User: The target is a bacterial polymerase beta nucleotidyltransferase domain-containing protein: MDYTHTDGLTDKDRQQIREVFASFPQVKQAILYGSRALGRYHSGSDIDLTLILNKGSMLDLTALNQISEALDDLLLPYEIDLSIFEDIDNAELKEHINRVGVIFYN

The starting nanobody is: QVQLVESGGGLVQSGDSLRLSCTASGRLSDFKLLGWYRQAPGKRRELVADIIGEGGTYYADSVKGRFTISRDNTKDTVYLQMNSLKPEDTAVYYCNAVNRRNYASYWGKGTQVTVSS

Predicted complex (target, then binder):
């Protein structure tokens, strides 16, 4: 049995991404979903992340843009698809995330 | 407006195989999530399988090991290979696509699969 969900990221890249989230106090959790959460990634696969915000935090487009910019500044060889879970207005996508998502940052 | 057209349904016997196709009027790369759902008479529509991105697949427990979802971007088509069919697989099968930018869902009209004993 494989106890470790391999996301196909190096320890350095994973830590750098986590450190970005840690610098934004609005972020309670980041959930990894998609092919990397399923262990079915290729080298060019997106990193699919959705954020859960702290209770009472409002959606702040400026903060989301700042998070995206900080991730871009890492210059990783991946595309990071970032969303806010509460803002997803699609039942099929939310159910997918609920089925396959793993906590990436807490 | 995207249209999804399913085909490949029919009447088969228990143990047979069928391959469903769903062709999009747009490019498959425009969608974040592609899936197959089914609805049997008197039951709620349920997920059969979905694929996120180019290869992240998920299967319902009832079909795991028997069904395979795949996609062909050159044909803008998503497939469901259904092996070892059982009467319990009898349903209308629907294709679903979720747009990657606005998360809008698109649904096909469905194709009937009937599995006799």
């Amino acid at each position: 049995m494989d106890y470790t969900h391999t996301d196909g990221l190096t320890d350095k890249d994973r830590q750098q991404i986590r450190e970005v989230f840690a610098s934004f106090p609005q972020v309670k959790q980041a959930i990894l979903y998609g092919s990397r959460a399923l262990g079915r990634y290729h080298s060019g696969s997106d990193i699919d992340l959705t954020l859960i915000l702290n209770k009472g935090s409002m959606l702040d487009l400026t903060a989301l843009n700042q998070i995206s910019e900080a991730l871009d500044d890492l210059l990783l060889p991946y595309e990071i698809d970032l969303s806010i879970f509460e803002d997803i207005d699609n039942a099929e996508l939310k159910e997918h995330i609920n089925r396959v998502g793993v906590i990436f940052y807490n | 407006q995207v249209q999804l057209v399913e085909s490949g349904g029919g009447l088969v016997q228990s143990g047979d195989s069928l391959r469903l196709s769903c062709t999009a009027s747009g490019r498959l790369s425009d969608f974040k999530l592609l899936g197959w759902y089914r609805q049997a008479p008197g039951k709620r529509r349920e997920l059969v399988a979905d694929i996120i991105g180019e290869g992240g697949t998920y299967y319902a427990d009832s079909v795991k090991g028997r069904f395979t979802i795949s996609r062909d971007n050159t044909k803008d088509t998503v497939y469901l290979q259904m092996n070892s069919l059982k009467p319990e697989d009898t349903a209308v099968y629907y294709c679903n696509a979720v747009n990657r930018r606005n998360y809008a869902s698109y649904w096909g009209k469905g194709t009937q699969v009937t599995v006799s004993s």

Where do they meet?

Reply: Binder CDR1 faces target Asp48 and Asp81, and CDR2 lies by target Tyr33, Arg40, His96 and Arg99. CDR3 and nearby framework cover target Asn90, Glu92 and Leu93. Numbering is sequential along each chain, rather than an antibody scheme. All structures and outcomes here are computed, not measured.

User: What does Gly55Gln do in the binder's CDR2?

Reply: Gly55 only grazes target Arg40. The mutant is more likely to bind, by the model, and becomes the incumbent. Gln55 rests against Arg40, probably supplying contact that glycine, with no side chain, cannot.

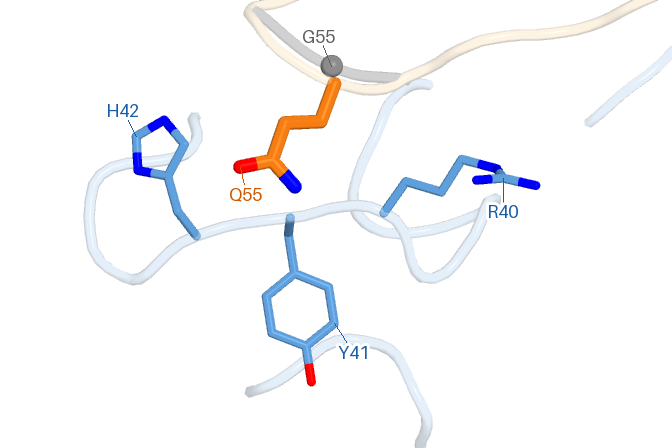
Gly55Gln near target Arg40, Tyr41 and His42, with the old residue gray, the new one orange and the target's residues blue. The close-ups each come from a single predicted structure, whose polar contacts are dashed; the text follows the consensus of the predictions, so the two can differ.

User: What about Asp50Glu, Ile52Val, Glu54Thr and Tyr58Phe together, all in CDR2?

Reply: Asp50 forms a salt bridge with target Arg99, and Ile52 touches target Tyr33, Gly34 and His96. Glu54 brushes target His42, while Tyr58 lies against target Arg99 and Val100. The predicted chance of binding hardly moves, so the incumbent stays. Glu50 keeps the bridge and hydrogen-bonds to His96, but the smaller Val52 retains only Gly34. Thr54 and Phe58 behave like their predecessors. Gains and losses may cancel.

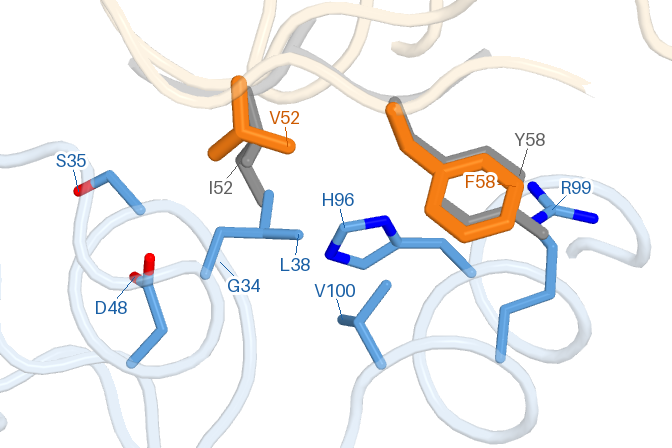
Ile52Val and Tyr58Phe, with target Gly34, His96, Arg99 and Val100.

User: And Ala104Pro in CDR3?

Reply: Ala104 skims target Asn90. The model finds this mutant about as likely to bind, and it is not kept. Proline also just skims Asn90. Elsewhere, binder Arg101 gains a salt bridge with target Asp81 and binder Tyr103 leaves target Ile88, part of a reshuffle with no evident net benefit.

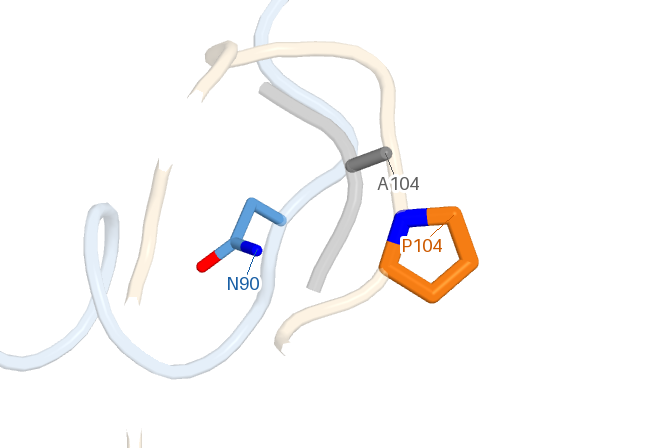
Ala104Pro beside target Asn90.

User: How does Arg101Lys fare in the same loop?

Reply: Arg101 makes no lasting contact with the target in the incumbent. Binding is just as likely, by the model, and the incumbent stands. Lysine finds no partner either, and it preserves the charge, which may explain the indifference.

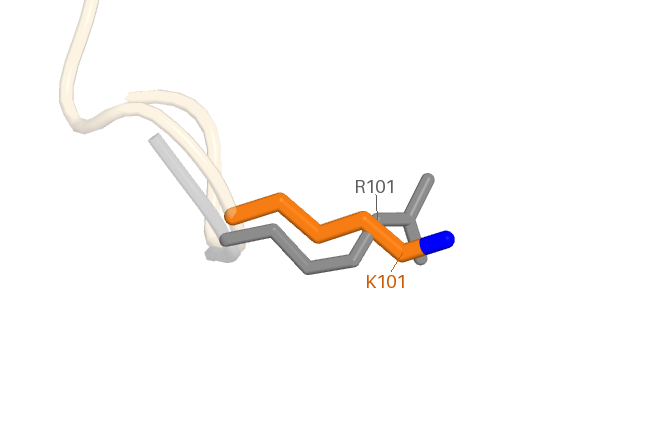
Arg101Lys, with no target residue close enough to draw.

User: What happens with Val98His, also in CDR3?

Reply: Val98 sits against target Asn90. By the model, the mutant is far less likely to bind, and it is dropped. His98 hydrogen-bonds to Asn90 and reaches target Glu92, but binder Ser105 loses its hydrogen bond to Glu92, and binder Tyr103 shifts from target Ile88 to Asp81. The larger, polar ring probably crowds a spot that suits compact valine.

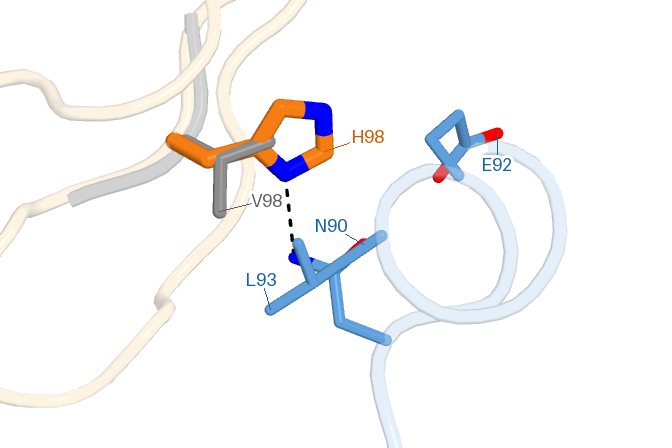
Val98His with target Asn90, Glu92 and Leu93.

User: What about Ala104His?

Reply: Alanine has just that light touch on target Asn90. The model sees essentially no difference in the likelihood of binding, so nothing carries forward. Histidine makes the same faint contact, suggesting this side chain lies mostly outside the interface.

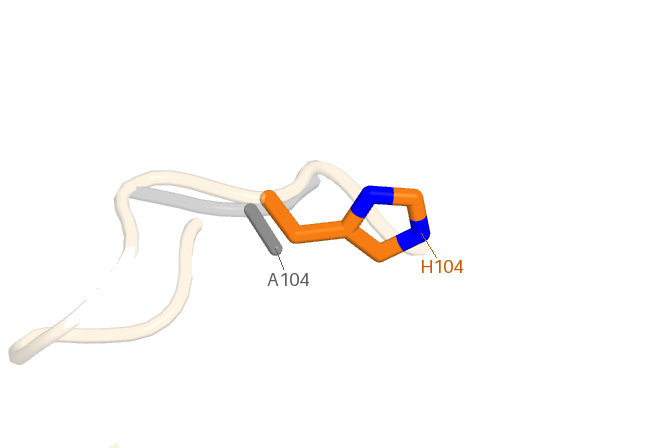
Ala104His, with no target residue within drawing range.

User: Suppose Leu33Ser, Gln55Asn, Tyr58Phe and Ser105Tyr are combined?

Reply: In CDR1, Leu33 nestles against target Leu93 and His96. Gln55 meets target Arg40, Tyr58 covers target Arg99 and Val100, and CDR3's Ser105 hydrogen-bonds to target Asn90 and Glu92. Binding becomes much less likely in the model, and the set is discarded. The mutant cannot be placed reliably, so its contacts are unknown. Losing leucine's hydrophobic surface or forcing tyrosine into serine's small space could be responsible, but neither is isolated.

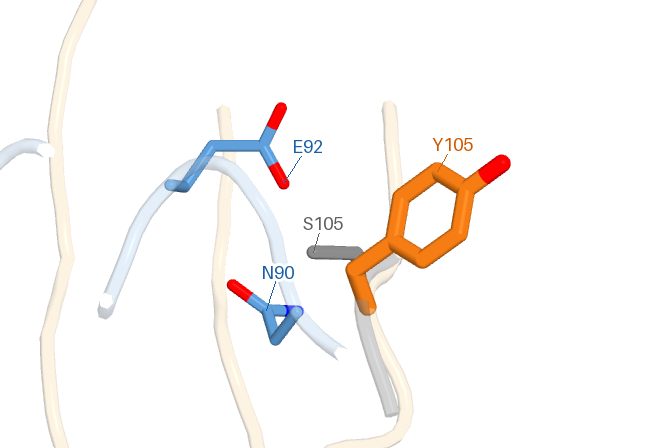
Ser105Tyr near target Asn90 and Glu92, with the mutant laid onto the earlier design's pose.

User: How about Gly56Ala, Tyr58His, Asn96Leu and Tyr103Lys?

Reply: CDR2's Gly56 grazes target Ser35, Leu38 and Arg40, and Tyr58 lies on target Arg99 and Val100. In CDR3, Asn96 brushes target Glu92, while Tyr103 rests on target Ser83, Ile88 and Leu93, its backbone hydrogen-bonded to target Asn90. This mutant is far less likely to bind, by the model, leaving the incumbent in place.

Ala56 meets Ser35, Leu96 meets Glu92, and His58 loses Arg99. Lys103 gains a salt bridge with target Asp81 but gives up Ser83 and Ile88. The lost aromatic packing may outweigh the gains, though any of the mutations could contribute.

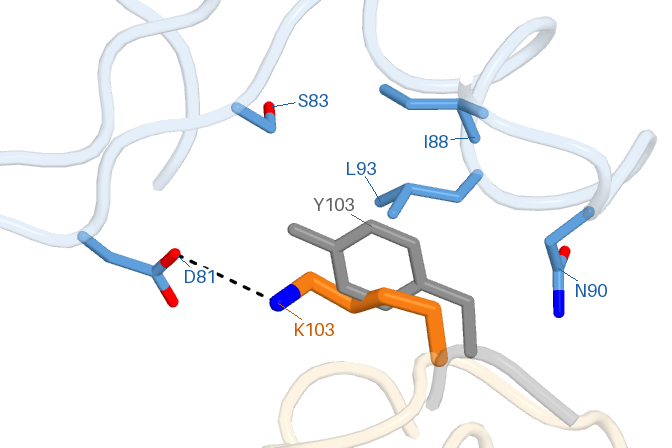
Tyr103Lys with target Asp81, Ser83, Ile88, Asn90 and Leu93.

User: And Leu33Arg, Gly56Ser, Tyr58Lys and Tyr103Arg?

Reply: Leu33 and Tyr103 share target Leu93, Gly56 skims the target around Arg40, and Tyr58 contacts target Arg99 and Val100. The model makes binding far less likely, and none of these is kept. No trustworthy arrangement of the complex emerges. Putting positive charges on largely hydrophobic contacts, one beside Arg99, is a plausible cause.

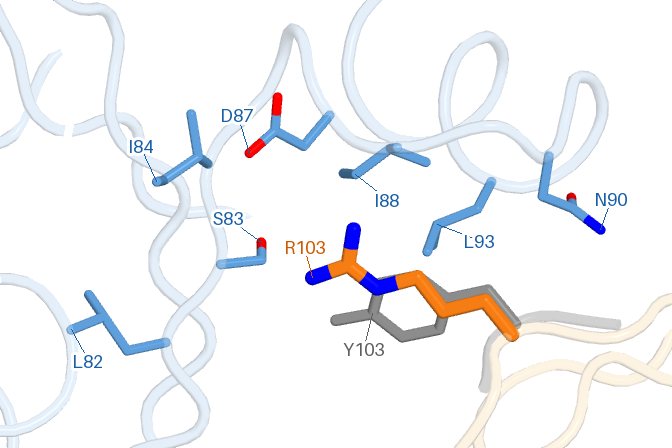
Tyr103Arg near target Ser83, Ile88, Asn90 and Leu93, with the mutant superposed on the earlier design's pose.

User: What does Asp50Trp do alone?

Reply: Asp50 pairs with target Arg99. The mutant is about equally likely to bind, by the model, so the incumbent remains. Tryptophan spreads over target Glu95, His96 and Arg99, and its broad ring apparently compensates for the lost salt bridge.

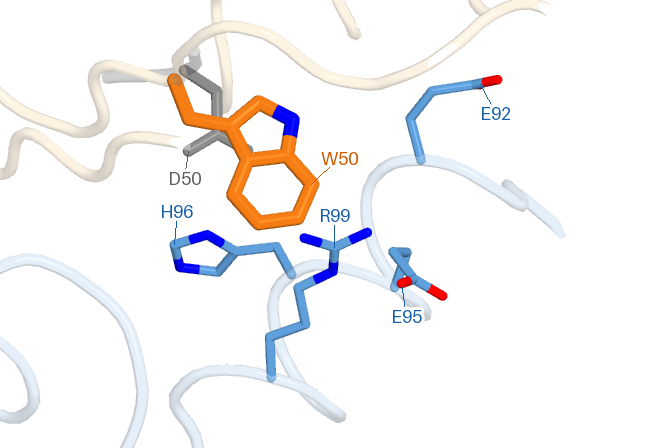
Asp50Trp with target Glu92, Glu95, His96 and Arg99.

User: What about Lys32Val in CDR1?

Reply: Lys32 leans on target Tyr33 and forms salt bridges with target Asp48 and Asp81. With valine, the model finds binding less likely, and the mutation is rejected. Val32 merely grazes target Leu93. Binder Arg100 switches from target Asp46 to Asp81, but that seemingly cannot replace a long, positive side chain within this acidic cluster.

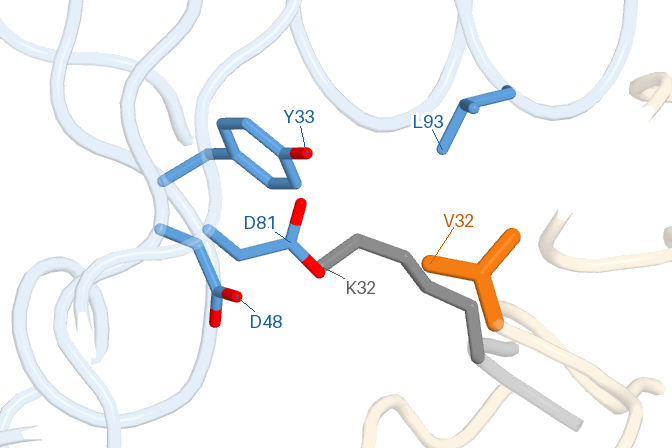
Lys32Val with target Tyr33, Asp48, Asp81 and Leu93.

User: How do Asp50Glu, Ile52Phe, Tyr58Leu and Arg101Lys fare together?

Reply: Asp50 bridges to target Arg99, Ile52 touches target Tyr33, Gly34 and His96, and Tyr58 covers target Arg99 and Val100. Arg101 has no regular partner. This mutant is more likely to bind, by the model, and becomes the incumbent with all four mutations.

Glu50 keeps the bridge and hydrogen-bonds to His96. Phe52 keeps isoleucine's contacts and extends to target Ser35 and Asp48. Leu58 touches the target only lightly, and Lys101 stays unengaged. Phenylalanine filling more space is an attractive explanation, since Glu50 and Lys101 appeared earlier without a gain, but no mutant isolates it.

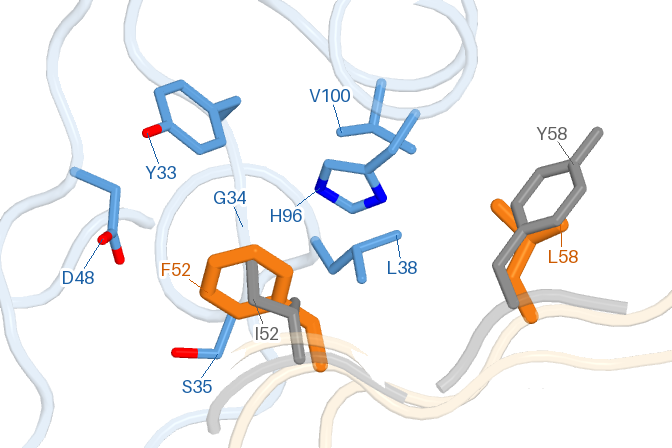
Ile52Phe and Tyr58Leu with target Tyr33, Gly34, Ser35, Leu38, Asp48, His96 and Val100.

User: What about Phe52Gly, Asn96Val, Tyr103Leu and Ser105Asn?

Reply: Phe52 fills the space by target Tyr33 and His96, and Asn96 brushes target Glu92. Tyr103 spans target Ser83, Ile88 and Leu93, hydrogen-bonding to target Asp81 and, through its backbone, Asn90. Ser105 bonds to Asn90 and Glu92. By the model, binding is much less likely, so the incumbent holds. The mutant's position is too uncertain to read contacts from. Removing both aromatic rings may hollow out the interface, though the other mutations could matter too.

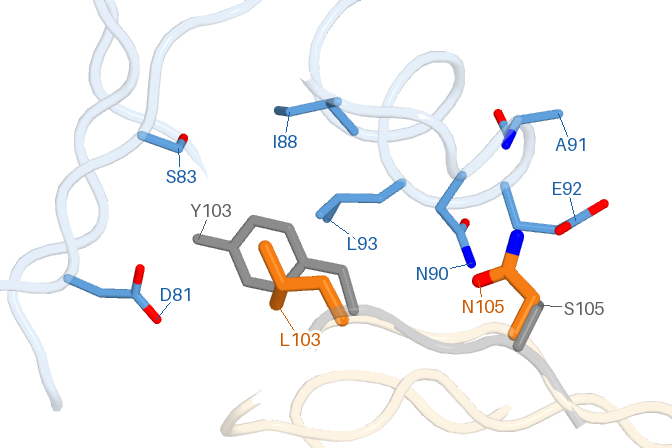
Tyr103Leu and Ser105Asn near target Asp81, Ile88, Asn90, Glu92 and Leu93, with the mutant overlaid on the earlier design's pose.

User: What does Ala104Pro do in the present incumbent?

Reply: Ala104 still only skims target Asn90. Here the model finds the mutant more likely to bind, and it takes over as incumbent. Proline's own contact stays faint. Elsewhere, binder Lys32 gains a salt bridge with target Asp46, binder Leu33 meets target Leu93, and binder Gly56 forms a backbone hydrogen bond with target Arg40, while contacts with target Tyr33, Ser35 and Tyr41 are lost. Proline may stiffen CDR3 in a way that helps only alongside the newer mutations, as it made no difference earlier.

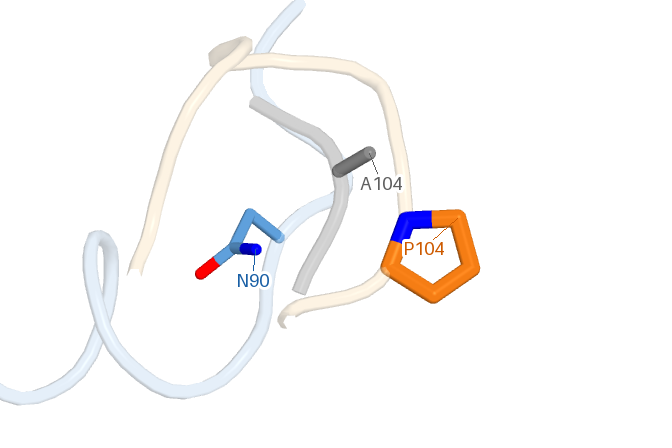
Ala104Pro beside target Asn90, with the old binder laid onto the new pose.

User: And Arg100Lys in CDR3?

Reply: Arg100 now just brushes target Asn90. The modelled likelihood of binding is about unchanged, and arginine stays. Lysine keeps both the charge and the slight contact, so the target probably sees little difference.

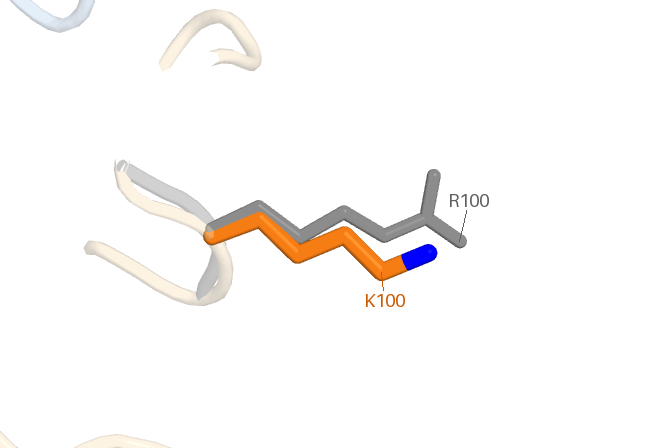
Arg100Lys, with no target residue near enough to show.

User: What happens with Asn96Gly?

Reply: Asn96, at the base of CDR3, has only a glancing contact with target Glu92. The mutant is far less likely to bind, by the model, and is set aside. Glycine loses that touch, and binder Leu33 loses target Leu93 and His96. Asparagine's own contact seems too small to explain this, so it may support the surrounding loops.

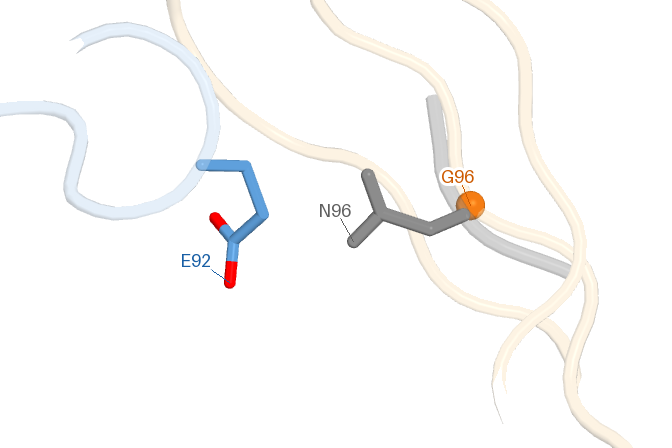
Asn96Gly near target Glu92.

User: Which design is best overall?

Reply: It carries Asp50Glu, Ile52Phe, Gly55Gln, Tyr58Leu, Arg101Lys and Ala104Pro. By the model, it is far more likely to bind than the start, and its interface is confidently predicted.

Its sequence is: QVQLVESGGGLVQSGDSLRLSCTASGRLSDFKLLGWYRQAPGKRRELVAEIFGEQGTLYADSVKGRFTISRDNTKDTVYLQMNSLKPEDTAVYYCNAVNRKNYPSYWGKGTQVTVSS

In this complex, binder Lys101 forms a salt bridge with target Asp81 and lies along target Ser83, Ile88 and Leu93, while binder Tyr103 keeps only its backbone bond to target Asn90. CDR3's exact arrangement therefore varies between predictions.

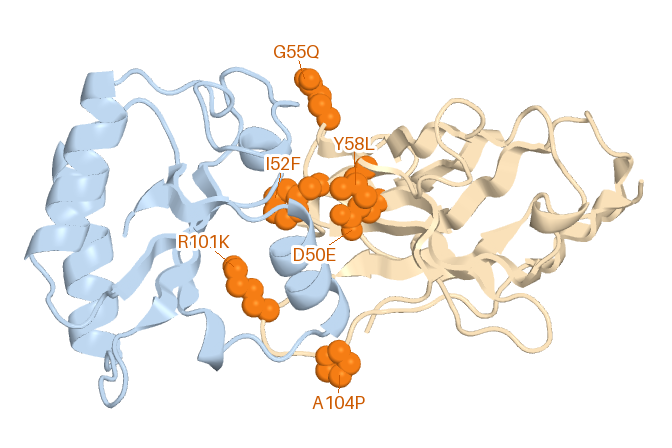
The whole final complex, with the target pale blue, the binder pale orange and side chains that differ from the start as orange spheres.

User: What does this target want from a binder?

Reply: The predictions favor a long, positive side chain at binder position 32, facing target Asp46, Asp48 and Asp81, and compact valine at 98 against target Asn90. They favor glutamine at 55 by the target's Arg40 loop, and asparagine at 96 despite its slight contact. Position 50 accepts an acid or tryptophan against target His96 and Arg99. Proline at 104 helps in the later background.

With support mainly from combined mutations, they also favor hydrophobic Leu33 against target Leu93 and His96, bulky Phe52 by target Tyr33 and Gly34, aromatic Tyr103, and small, polar Ser105 bonding to target Asn90 and Glu92.

The changes to avoid, by these predictions, are removing the charge at 32, crowding 98, stripping 96 to glycine, and replacing several hydrophobic contacts with small or charged residues at once.